The starting design was a 75-residue minibinder that laid a strand, a loop and a helix against the ATP synthase F1 subunit epsilon from Mycoplasmopsis.

Target sequence: MSEKTTHLRIITTDKIFFEDDVRIVTLNTSNGYTGILPKHTPFFTNIEIGKLTINYEKDPDYRVCTISNGLLYVDPEKISILTDDIIFADEIDIEKAEIDRRLALKNLEVYKNTHEALKYELKLKKALNRIDVFYSTRK

Starting design: RRVRKLELRPPDLNITDEDLIAAARLYFAMRRVMEDADLEEFEAYFEENKDRLPPIFELVYEDDDGRIHRRRRRR

Folding the sequences together gives this model.
Amino acid sequence: MSEKTTHLRIITTDKIFFEDDVRIVTLNTSNGYTGILPKHTPFFTNIEIGKLTINYEKDPDYRVCTISNGLLYVDPEKISILTDDIIFADEIDIEKAEIDRRLALKNLEVYKNTHEALKYELKLKKALNRIDVFYSTRK
Amino acid sequence: RRVRKLELRPPDLNITDEDLIAAARLYFAMRRVMEDADLEEFEAYFEENKDRLPPIFELVYEDDDGRIHRRRRRR
Repeated sequence: MSEKTTHLRIITTDKIFFEDDVRIVTLNTSNGYTGILPKHTPFFTNIEIGKLTINYEKDPDYRVCTISNGLLYVDPEKISILTDDIIFADEIDIEKAEIDRRLALKNLEVYKNTHEALKYELKLKKALNRIDVFYSTRK
Repeated sequence: RRVRKLELRPPDLNITDEDLIAAARLYFAMRRVMEDADLEEFEAYFEENKDRLPPIFELVYEDDDGRIHRRRRRR
């Protein structure tokens, strides 16, 4: 009665990354960061690179993820997220993320003003997002 | 010329799970192509793979000149 939930399913390629009934999902979309509550009217949008959270920070089942892009489908009964790049914050390999950041910066210098620059800009954004989420979720 | 933005747009929001998953697989493949290919290569890839896109979805993308392109499974 008092606590509404909606069914969240996060799928990577052919694998279910996360599936449970949740109270809220927050994530970055093409319309900015938004929180999705149960019984939301149907909508579809693209996910932007950023932080994805599940439930509320006070909740024992609160989870934080990085997500780099994806597709979001919502209806009154469910939230479907499809992505090829999602990591739980507590599983982020910070050493690898720092290496990825440095490598992306190096390649941007090598390939600036070329077609390849977009690829390395994206790689840099992904690494920076992982680093930011890692430190912001740890005291 | 390159592709800067890529979106899926369903004109109807009655989307089955099967269609959503199929669309997502093509969308992510197209995003990987977008990183390395020019517009002509990107469009050639879509033409070779367009049967993978469920008819309910439209692929929408923007090139470097700001022009909006729309593609569907069948034309």

All structures were computed, and every change in binding reflects a prediction of interface quality rather than a measurement.

Binder residues Leu8, Pro10, Ile15, Leu20 and Phe57 gathered around target Phe44. The binder's first helix crossed the target's strands, setting Ala24 and Phe28 against target Leu82, Tyr27 against target Leu71 and Arg31 against target Asn69. Salt bridges bordered this largely nonpolar patch, including those from binder Asp17 to target Arg9 and Lys78. Each mutant was made from the incumbent, the best binder design up to that point.

The first mutant combined Leu13His, Leu20Ile, Tyr27Leu and Asp36Tyr. Leu13 had touched target Pro42, Phe43 and Tyr73, and Leu20 target Phe44, Tyr73 and Leu82, while Tyr27 met target Leu71 and Asp36 paired with target Lys119. It ranked far lower. Positions 20 and 27 kept their partners, but His13 and Tyr36 found no stable ones, and binder Leu8 left target Phe44. Any of these losses may have contributed.

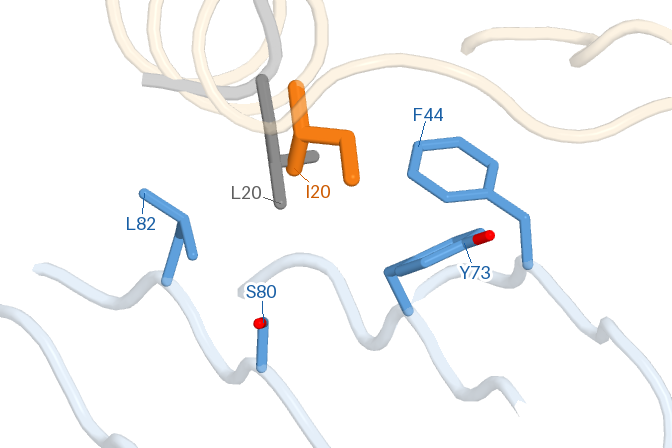
Leu20Ile is shown with the old side chain in gray, the new one in orange, and target Phe44, Tyr73, Ser80 and Leu82 in blue. Here and below, any dashes link polar atoms that lie close in one sampled model; the text counts only contacts that most of the models share.

Arg25Leu and Asp36Thr replaced helix residues that formed salt bridges with target Asp14 and Lys119, respectively. Predicted binding improved, and this mutant became the incumbent. Leu25 only grazed target Thr13, as Thr36 did target His115. Binder Tyr27 gained target Gly70, while binder Arg32 lost its bridge to target Asp84, suggesting that these charge pairs were dispensable.

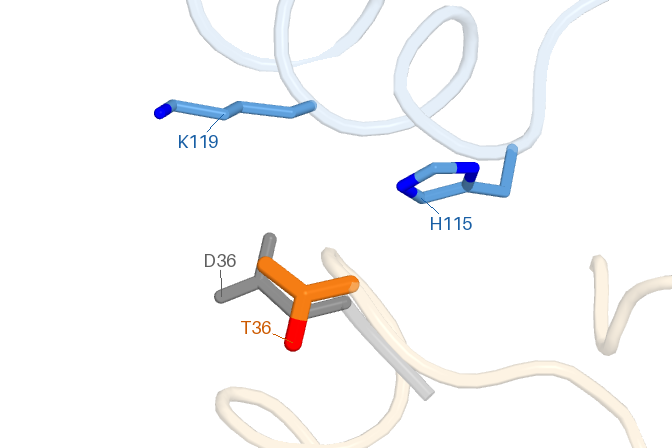
Asp36Thr is shown with target His115 and Lys119.

Glu7Ala and Phe57Ala shortened a strand residue lying against target Asn46, near the like charge of target Glu48, and a loop residue touching target Phe44. The predicted loss was large, and the binder could not be placed reliably. Losing an aromatic partner for target Phe44 may have outweighed any relief of charge repulsion.

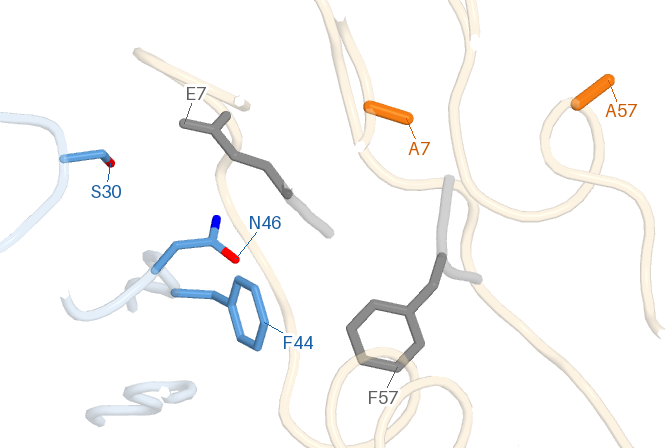
Glu7Ala and Phe57Ala are overlaid on the earlier pose, with target Ser30, Phe44 and Asn46.

The next mutant carried Leu13Phe, in the loop beside target Pro42 and Phe43, and Glu35Asp, at a helix position touching target Lys119. It was predicted to bind much more weakly. Phe13 held no lasting contact, Asp35 only brushed target Leu122, and binder Met34 lost target Leu118. A poorly fitting ring or the shorter acid could have been responsible.

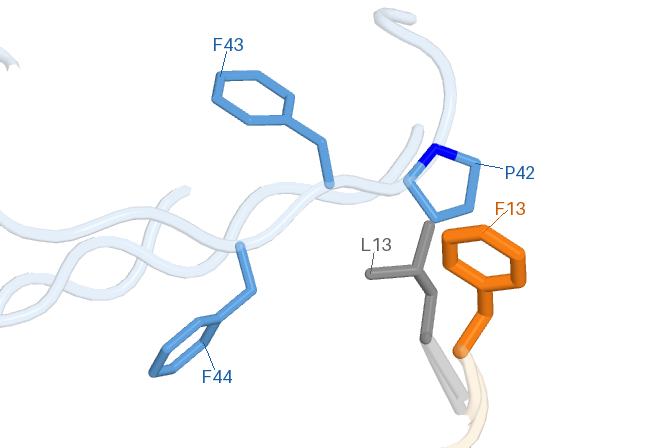
Leu13Phe is shown with target Pro42, Phe43 and Phe44.

Leu8Val was paired with Leu25Arg. Leu8 had rested on target Phe44 and Leu71, with a backbone hydrogen bond to target Asn46, whereas Leu25 hardly reached target Thr13. The pair ranked far below the incumbent. No dependable binding mode emerged, so contacts could not explain the result.

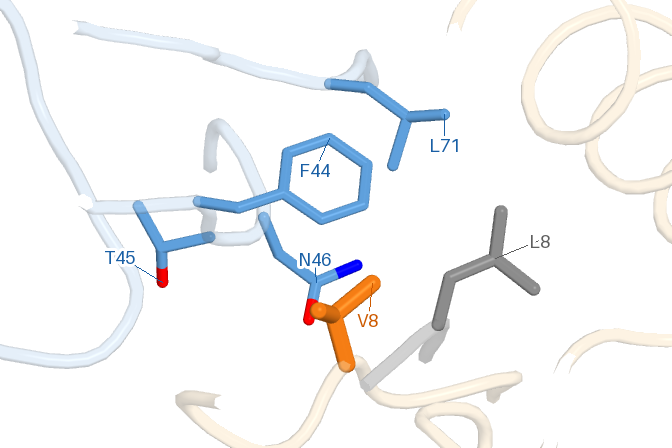
Leu8Val is shown with target Phe44, Thr45, Asn46 and Leu71.

Ala24Leu enlarged the helix residue facing target Leu82, and Glu35Asp shortened the one against target Lys119. Predicted binding was sharply reduced, and the binder's position became uncertain. Leucine may have been too bulky where the helix lay close to the target's strands, although Glu35Asp had now appeared in two poor mutants.

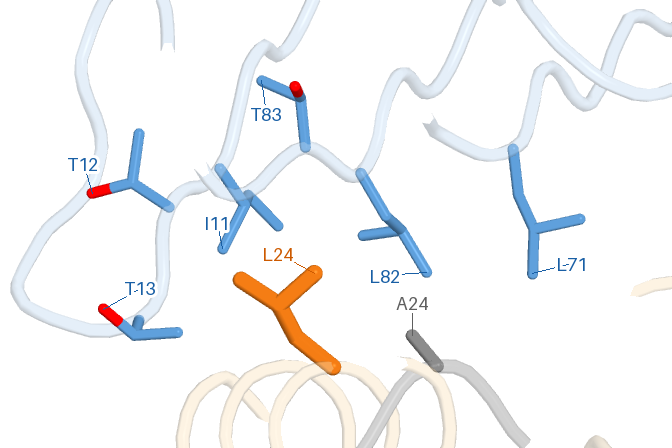
Ala24Leu is shown with nearby target residues, including Thr13, Leu71 and Leu82.

Leu8Met, Tyr27Phe, Arg31Asn and Glu35Ser came together. Leu8 had contacted target Phe44 and Leu71, Tyr27 target Gly70 and Leu71, and Glu35 target Lys119, while Arg31 hydrogen-bonded to target Asn69. The set was expected to hurt greatly. It yielded no trustworthy complex, perhaps because the strand and helix contacts were disturbed at once.

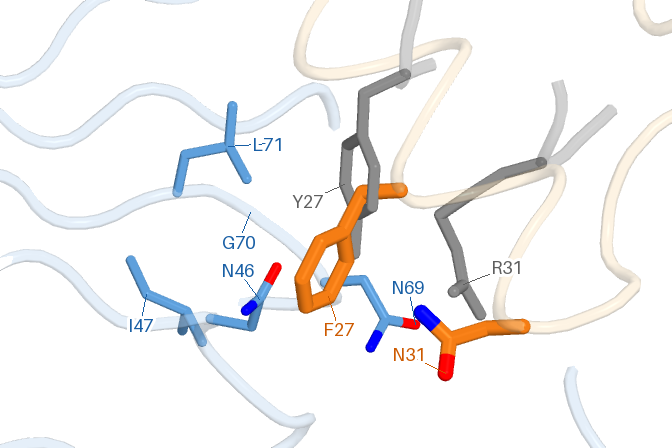
Tyr27Phe and Arg31Asn are overlaid on the earlier pose, near target Asn69, Gly70 and Leu71.

Arg1Asn, Pro10Val, Asp38Thr and Pro55Glu altered loop residues, of which only Pro10 had a steady partner, target Phe44. This mutant ranked higher, and all four mutations were carried forward. Val10 kept that partner, Thr38 reached target His115, and Asn1 and Glu55 stayed off the interface. The added contact plausibly helped, though replacing the prolines could also have relaxed the loops.

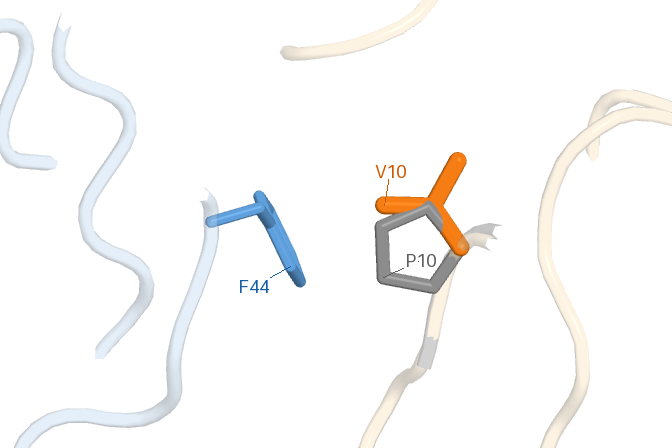
Pro10Val is shown with target Phe44.

Arg31Phe and Thr38Ser changed the residues that hydrogen-bonded to target Asn69 and leaned on target His115, respectively. The result was a predicted loss. Phe31 touched target Asn69 and Leu122 but could not supply the hydrogen bond, Ser38 had no stable partner, and binder Phe28 lost target Gly70. The new nonpolar contact apparently did not compensate.

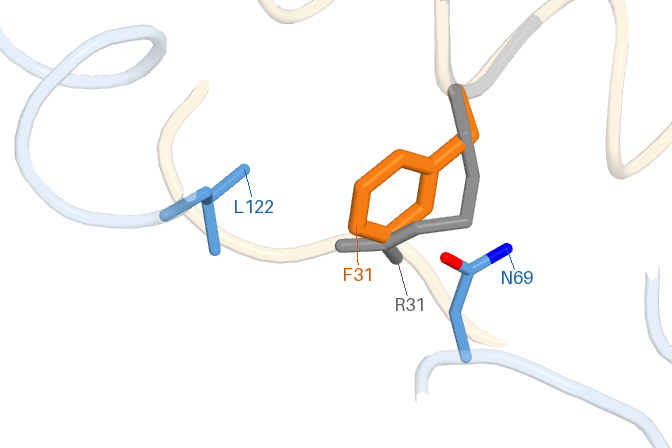
Arg31Phe is shown with target Asn69 and Leu122.

Another mutant combined Leu8Ile, Leu25Phe, Phe28Asn and Met34Phe. Leu8 had met target Phe44 and Leu71, Leu25 target Thr13, and Met34 target Leu118, while Phe28 spanned target Gly70, Leu82, Thr83 and Asp84. It ranked far lower. Ile8 and Phe25 kept their partners, but Asn28 retained only target Asp84, now with a hydrogen bond, and Phe34 disengaged. Lost nonpolar coverage was the likely cost, even though binder Tyr27 gained target Asn69.

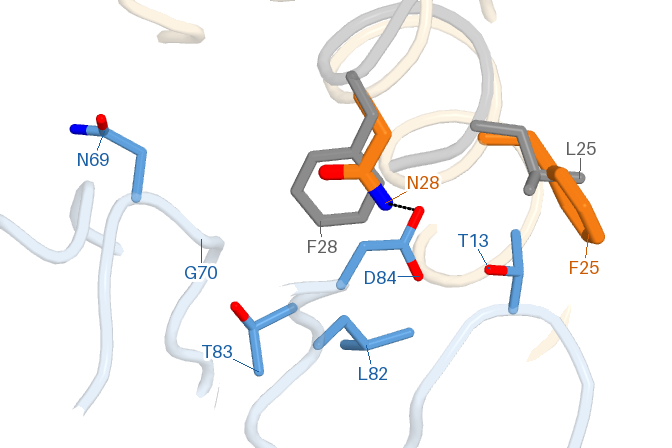
Phe28Asn and Leu25Phe are shown near target Thr13, Gly70, Leu82 and Asp84.

Leu8Val, at the contact with target Phe44 and Leu71, was next combined with Ala37Gly, at a loop position without a steady partner. Predicted binding was essentially unchanged, and the incumbent stayed. Val8 preserved the leucine's contacts, Gly37 skimmed target His115, and binder Phe28 lost target Leu82. Valine thus seemed adequate in this setting.

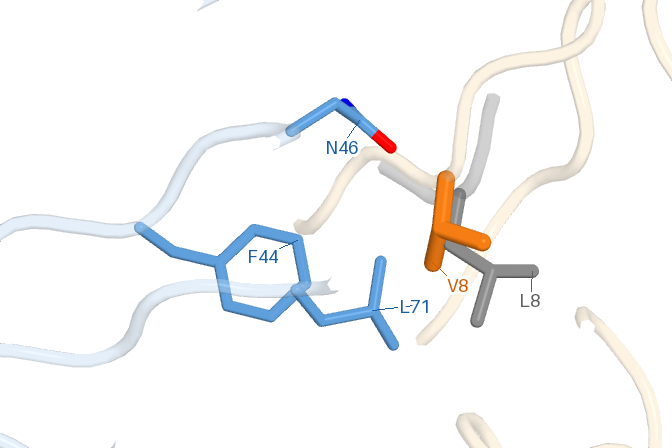
Leu8Val is shown with target Phe44, Asn46 and Leu71.

Asn1Lys, Glu7Ala, Leu8Phe and Tyr27Arg followed. Asn1 had been free of stable contacts, while Glu7 touched target Asn46, Leu8 target Phe44 and Leu71, and Tyr27 target Gly70 and Leu71. A large predicted loss resulted. Lys1 remained free, Ala7 scarcely reached target Asn46, Phe8 lost target Leu71, and neither Arg27 nor binder Phe28 met target Gly70. The fit around target Gly70 and Leu71 had probably loosened.

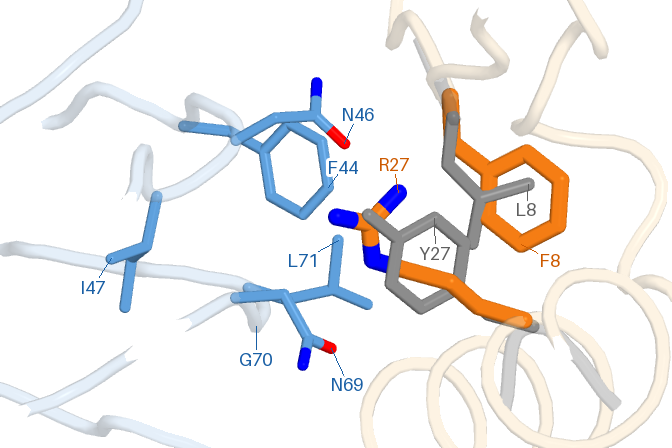
Tyr27Arg and Leu8Phe are shown near target Phe44, Asn46, Gly70 and Leu71.

Leu8Val and Met34Arg changed the strand residue on target Phe44 and Leu71 and the helix residue on target Leu118. This mutant was predicted to bind far more weakly and had no well-defined placement. Because valine had been tolerated in the same incumbent, suspicion fell on the charge introduced beside a target leucine, although Met34Arg was not tested alone.

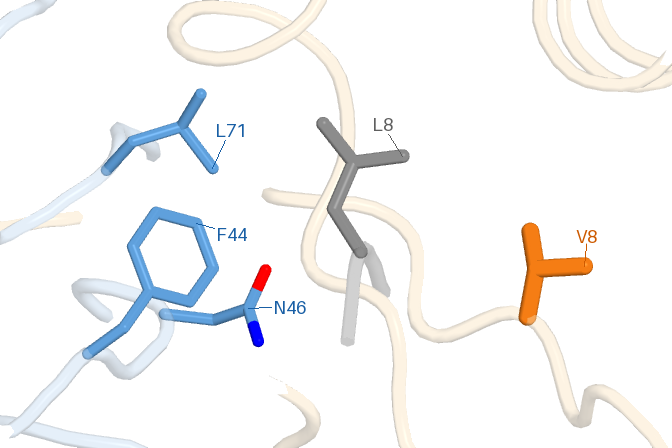
Leu8Val is overlaid on the earlier pose, with target Phe44, Asn46 and Leu71.

Val10Ala trimmed a loop residue touching target Phe44, and Ala37Gly trimmed one with no regular partner. The pair brought a predicted gain and entered the incumbent. Ala10 still met target Phe44, Gly37 lightly touched target His115, and binder Glu35 formed a backbone-to-backbone hydrogen bond with target Lys119. Glycine's flexibility may have let the helix end settle, though it had brought no gain alongside Leu8Val.

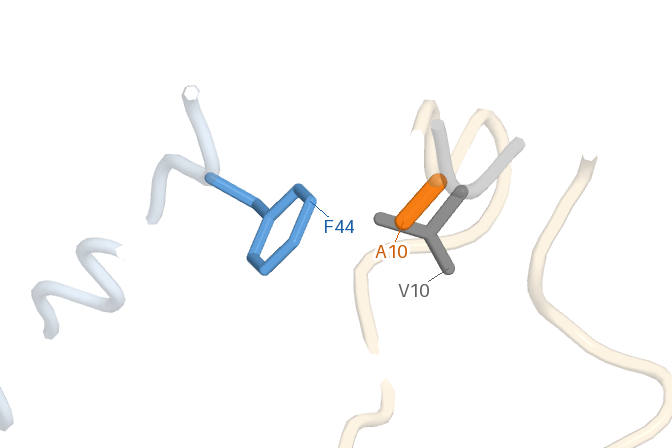
Val10Ala is shown with target Phe44.

Ala10Leu enlarged that same neighbor of target Phe44, while Leu20Val shortened the helix residue against target Phe44, Tyr73 and Leu82. Predicted binding fell steeply. Leu10 kept its contact, but Val20 and binder Ile15 both lost target Phe44, and the backbone bond from binder Glu35 disappeared. Extra bulk in the loop apparently could not replace reach from the helix, and may itself have crowded the cluster.

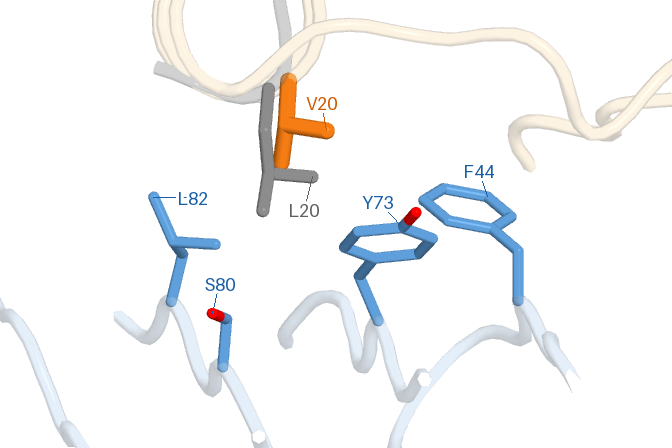
Leu20Val is shown with target Phe44, Tyr73, Ser80 and Leu82.

Glu7Leu, Ile15Val, Leu20Glu and Arg31Glu were introduced together. Glu7 had touched target Asn46, Ile15 and Leu20 had shared target Phe44 and Tyr73, and Arg31 had bonded to target Asn69. The mutant ranked far lower, with no credible bound arrangement. Burying a carboxylate at position 20 was a plausible cause, but could not be separated from the other mutations.

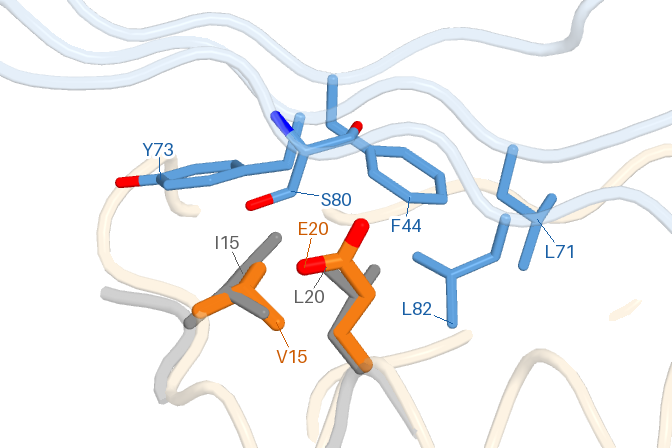
Leu20Glu and Ile15Val are overlaid on the earlier pose, near target Phe44, Tyr73 and Leu82.

Leu8Val, facing target Phe44 and Leu71, was then joined by Ile21Glu, at a helix position in marginal contact with target Leu82. The mutant ranked about level with the incumbent and was not retained. Both positions kept their contacts, although binder Phe28 again lost target Leu82. Position 21 was probably exposed enough to accept a charge.

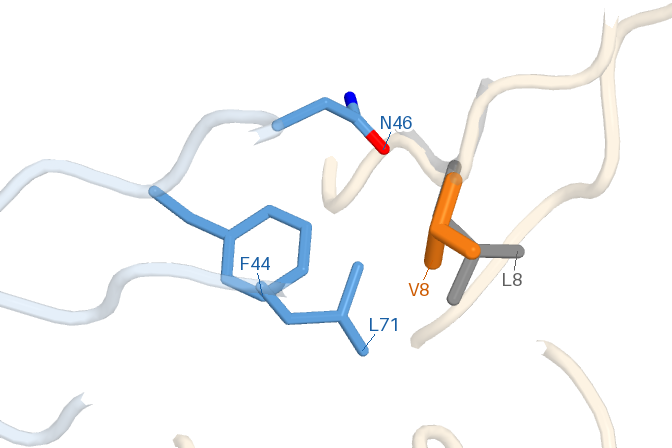
Leu8Val is shown beside target Phe44, Asn46 and Leu71.

Arg31Ala and Phe57Ala removed the side chains that hydrogen-bonded to target Asn69 and rested against target Phe44. Together they were expected to hurt severely, and the binder could not be positioned with confidence. Every mutant altering either residue had ranked lower, suggesting that both mattered, though neither was changed alone.

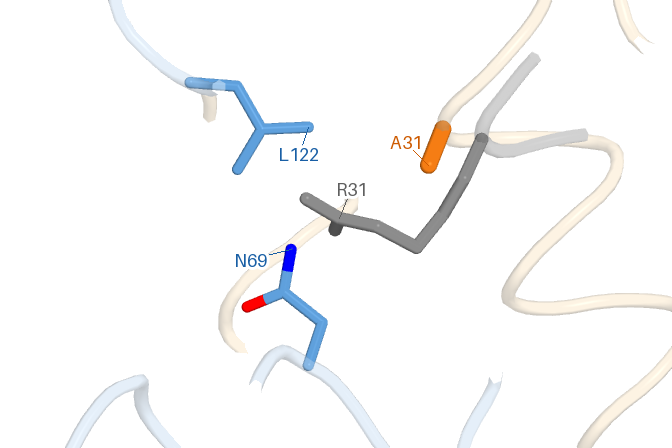
Arg31Ala is shown with target Asn69 and Leu122.

Leu13Glu replaced a loop residue then lying against target Pro42, Phe43 and Phe44, and Leu25Arg replaced one just reaching target Thr13. This mutant was predicted to bind more tightly and became the incumbent. Glu13 only grazed target Pro42 and Tyr73, Arg25 had no stable partner, and binder Leu20 lost target Leu82. However, binder Asp12 now met target Phe43, while binder Asn14 and the backbone of binder Ile15 hydrogen-bonded to target Tyr73. The loop seemed to have rearranged, trading the leucine's contacts for those of its neighbors. Since Leu25Arg and Leu8Val had now each been tolerated elsewhere, their poor result together remained unexplained.

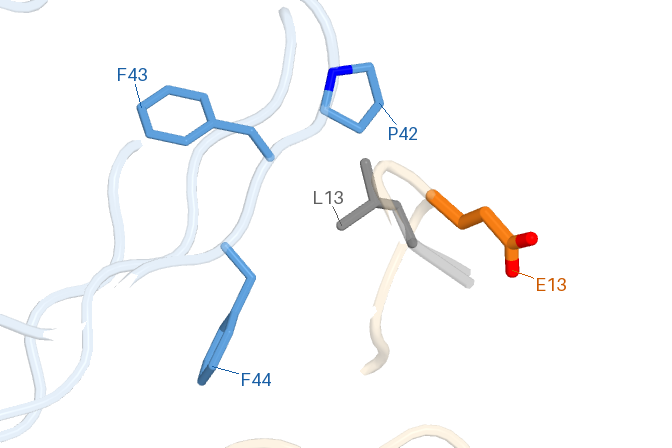
Leu13Glu is shown with target Pro42, Phe43 and Phe44.

That mutant was the best design overall, ranking far above the start with a confidently predicted interface. It carried Arg1Asn, Pro10Ala, Leu13Glu, Asp36Thr, Ala37Gly, Asp38Thr and Pro55Glu, with position 25 restored to arginine.

Final design: NRVRKLELRAPDENITDEDLIAAARLYFAMRRVMETGTLEEFEAYFEENKDRLPEIFELVYEDDDGRIHRRRRRR

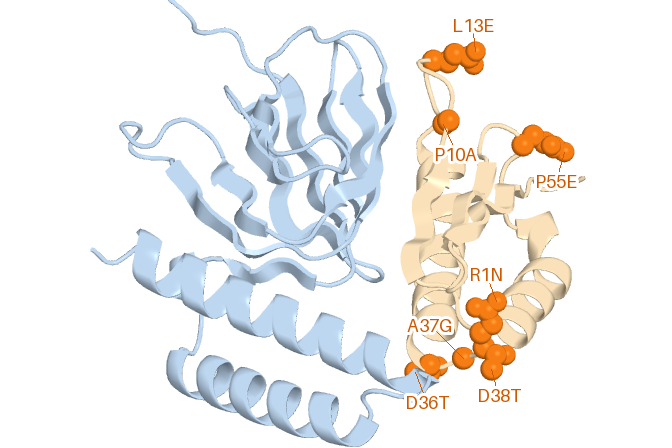
The final complex is shown with the target in pale blue, the binder in pale orange and the side chains that differ from the start as orange spheres.

Overall, the predictions favored a nonpolar cluster around target Phe44, built from binder Leu8, Ile15, Leu20 and Phe57 with a small residue at position 10. Along the binder's helix, they favored a small Ala24 against target Leu82, aromatic Tyr27 and Phe28 over target Gly70, Leu71 and Leu82, a hydrogen-bonding Arg31 at target Asn69, and a flexible, nonpolar Met34 at target Leu118. Binder Asp17 kept its salt bridges to target Arg9 and Lys78 but was never varied. The predicted gains came with changes at the edges, where binder Thr38 reached target His115 and a polar loop hydrogen-bonded to target Tyr73.

Because mutations always came in groups, these assignments remained inferences. Within that limit, the predictions argued against shortening or charging binder position 20, enlarging positions 10 or 24, removing the rings at 27, 28 or 57, placing rings at 8 or 13, and replacing Arg31, Met34 or Glu35. New charges were best tolerated at binder positions 13, 21 and 25, on the rim of the nonpolar patch.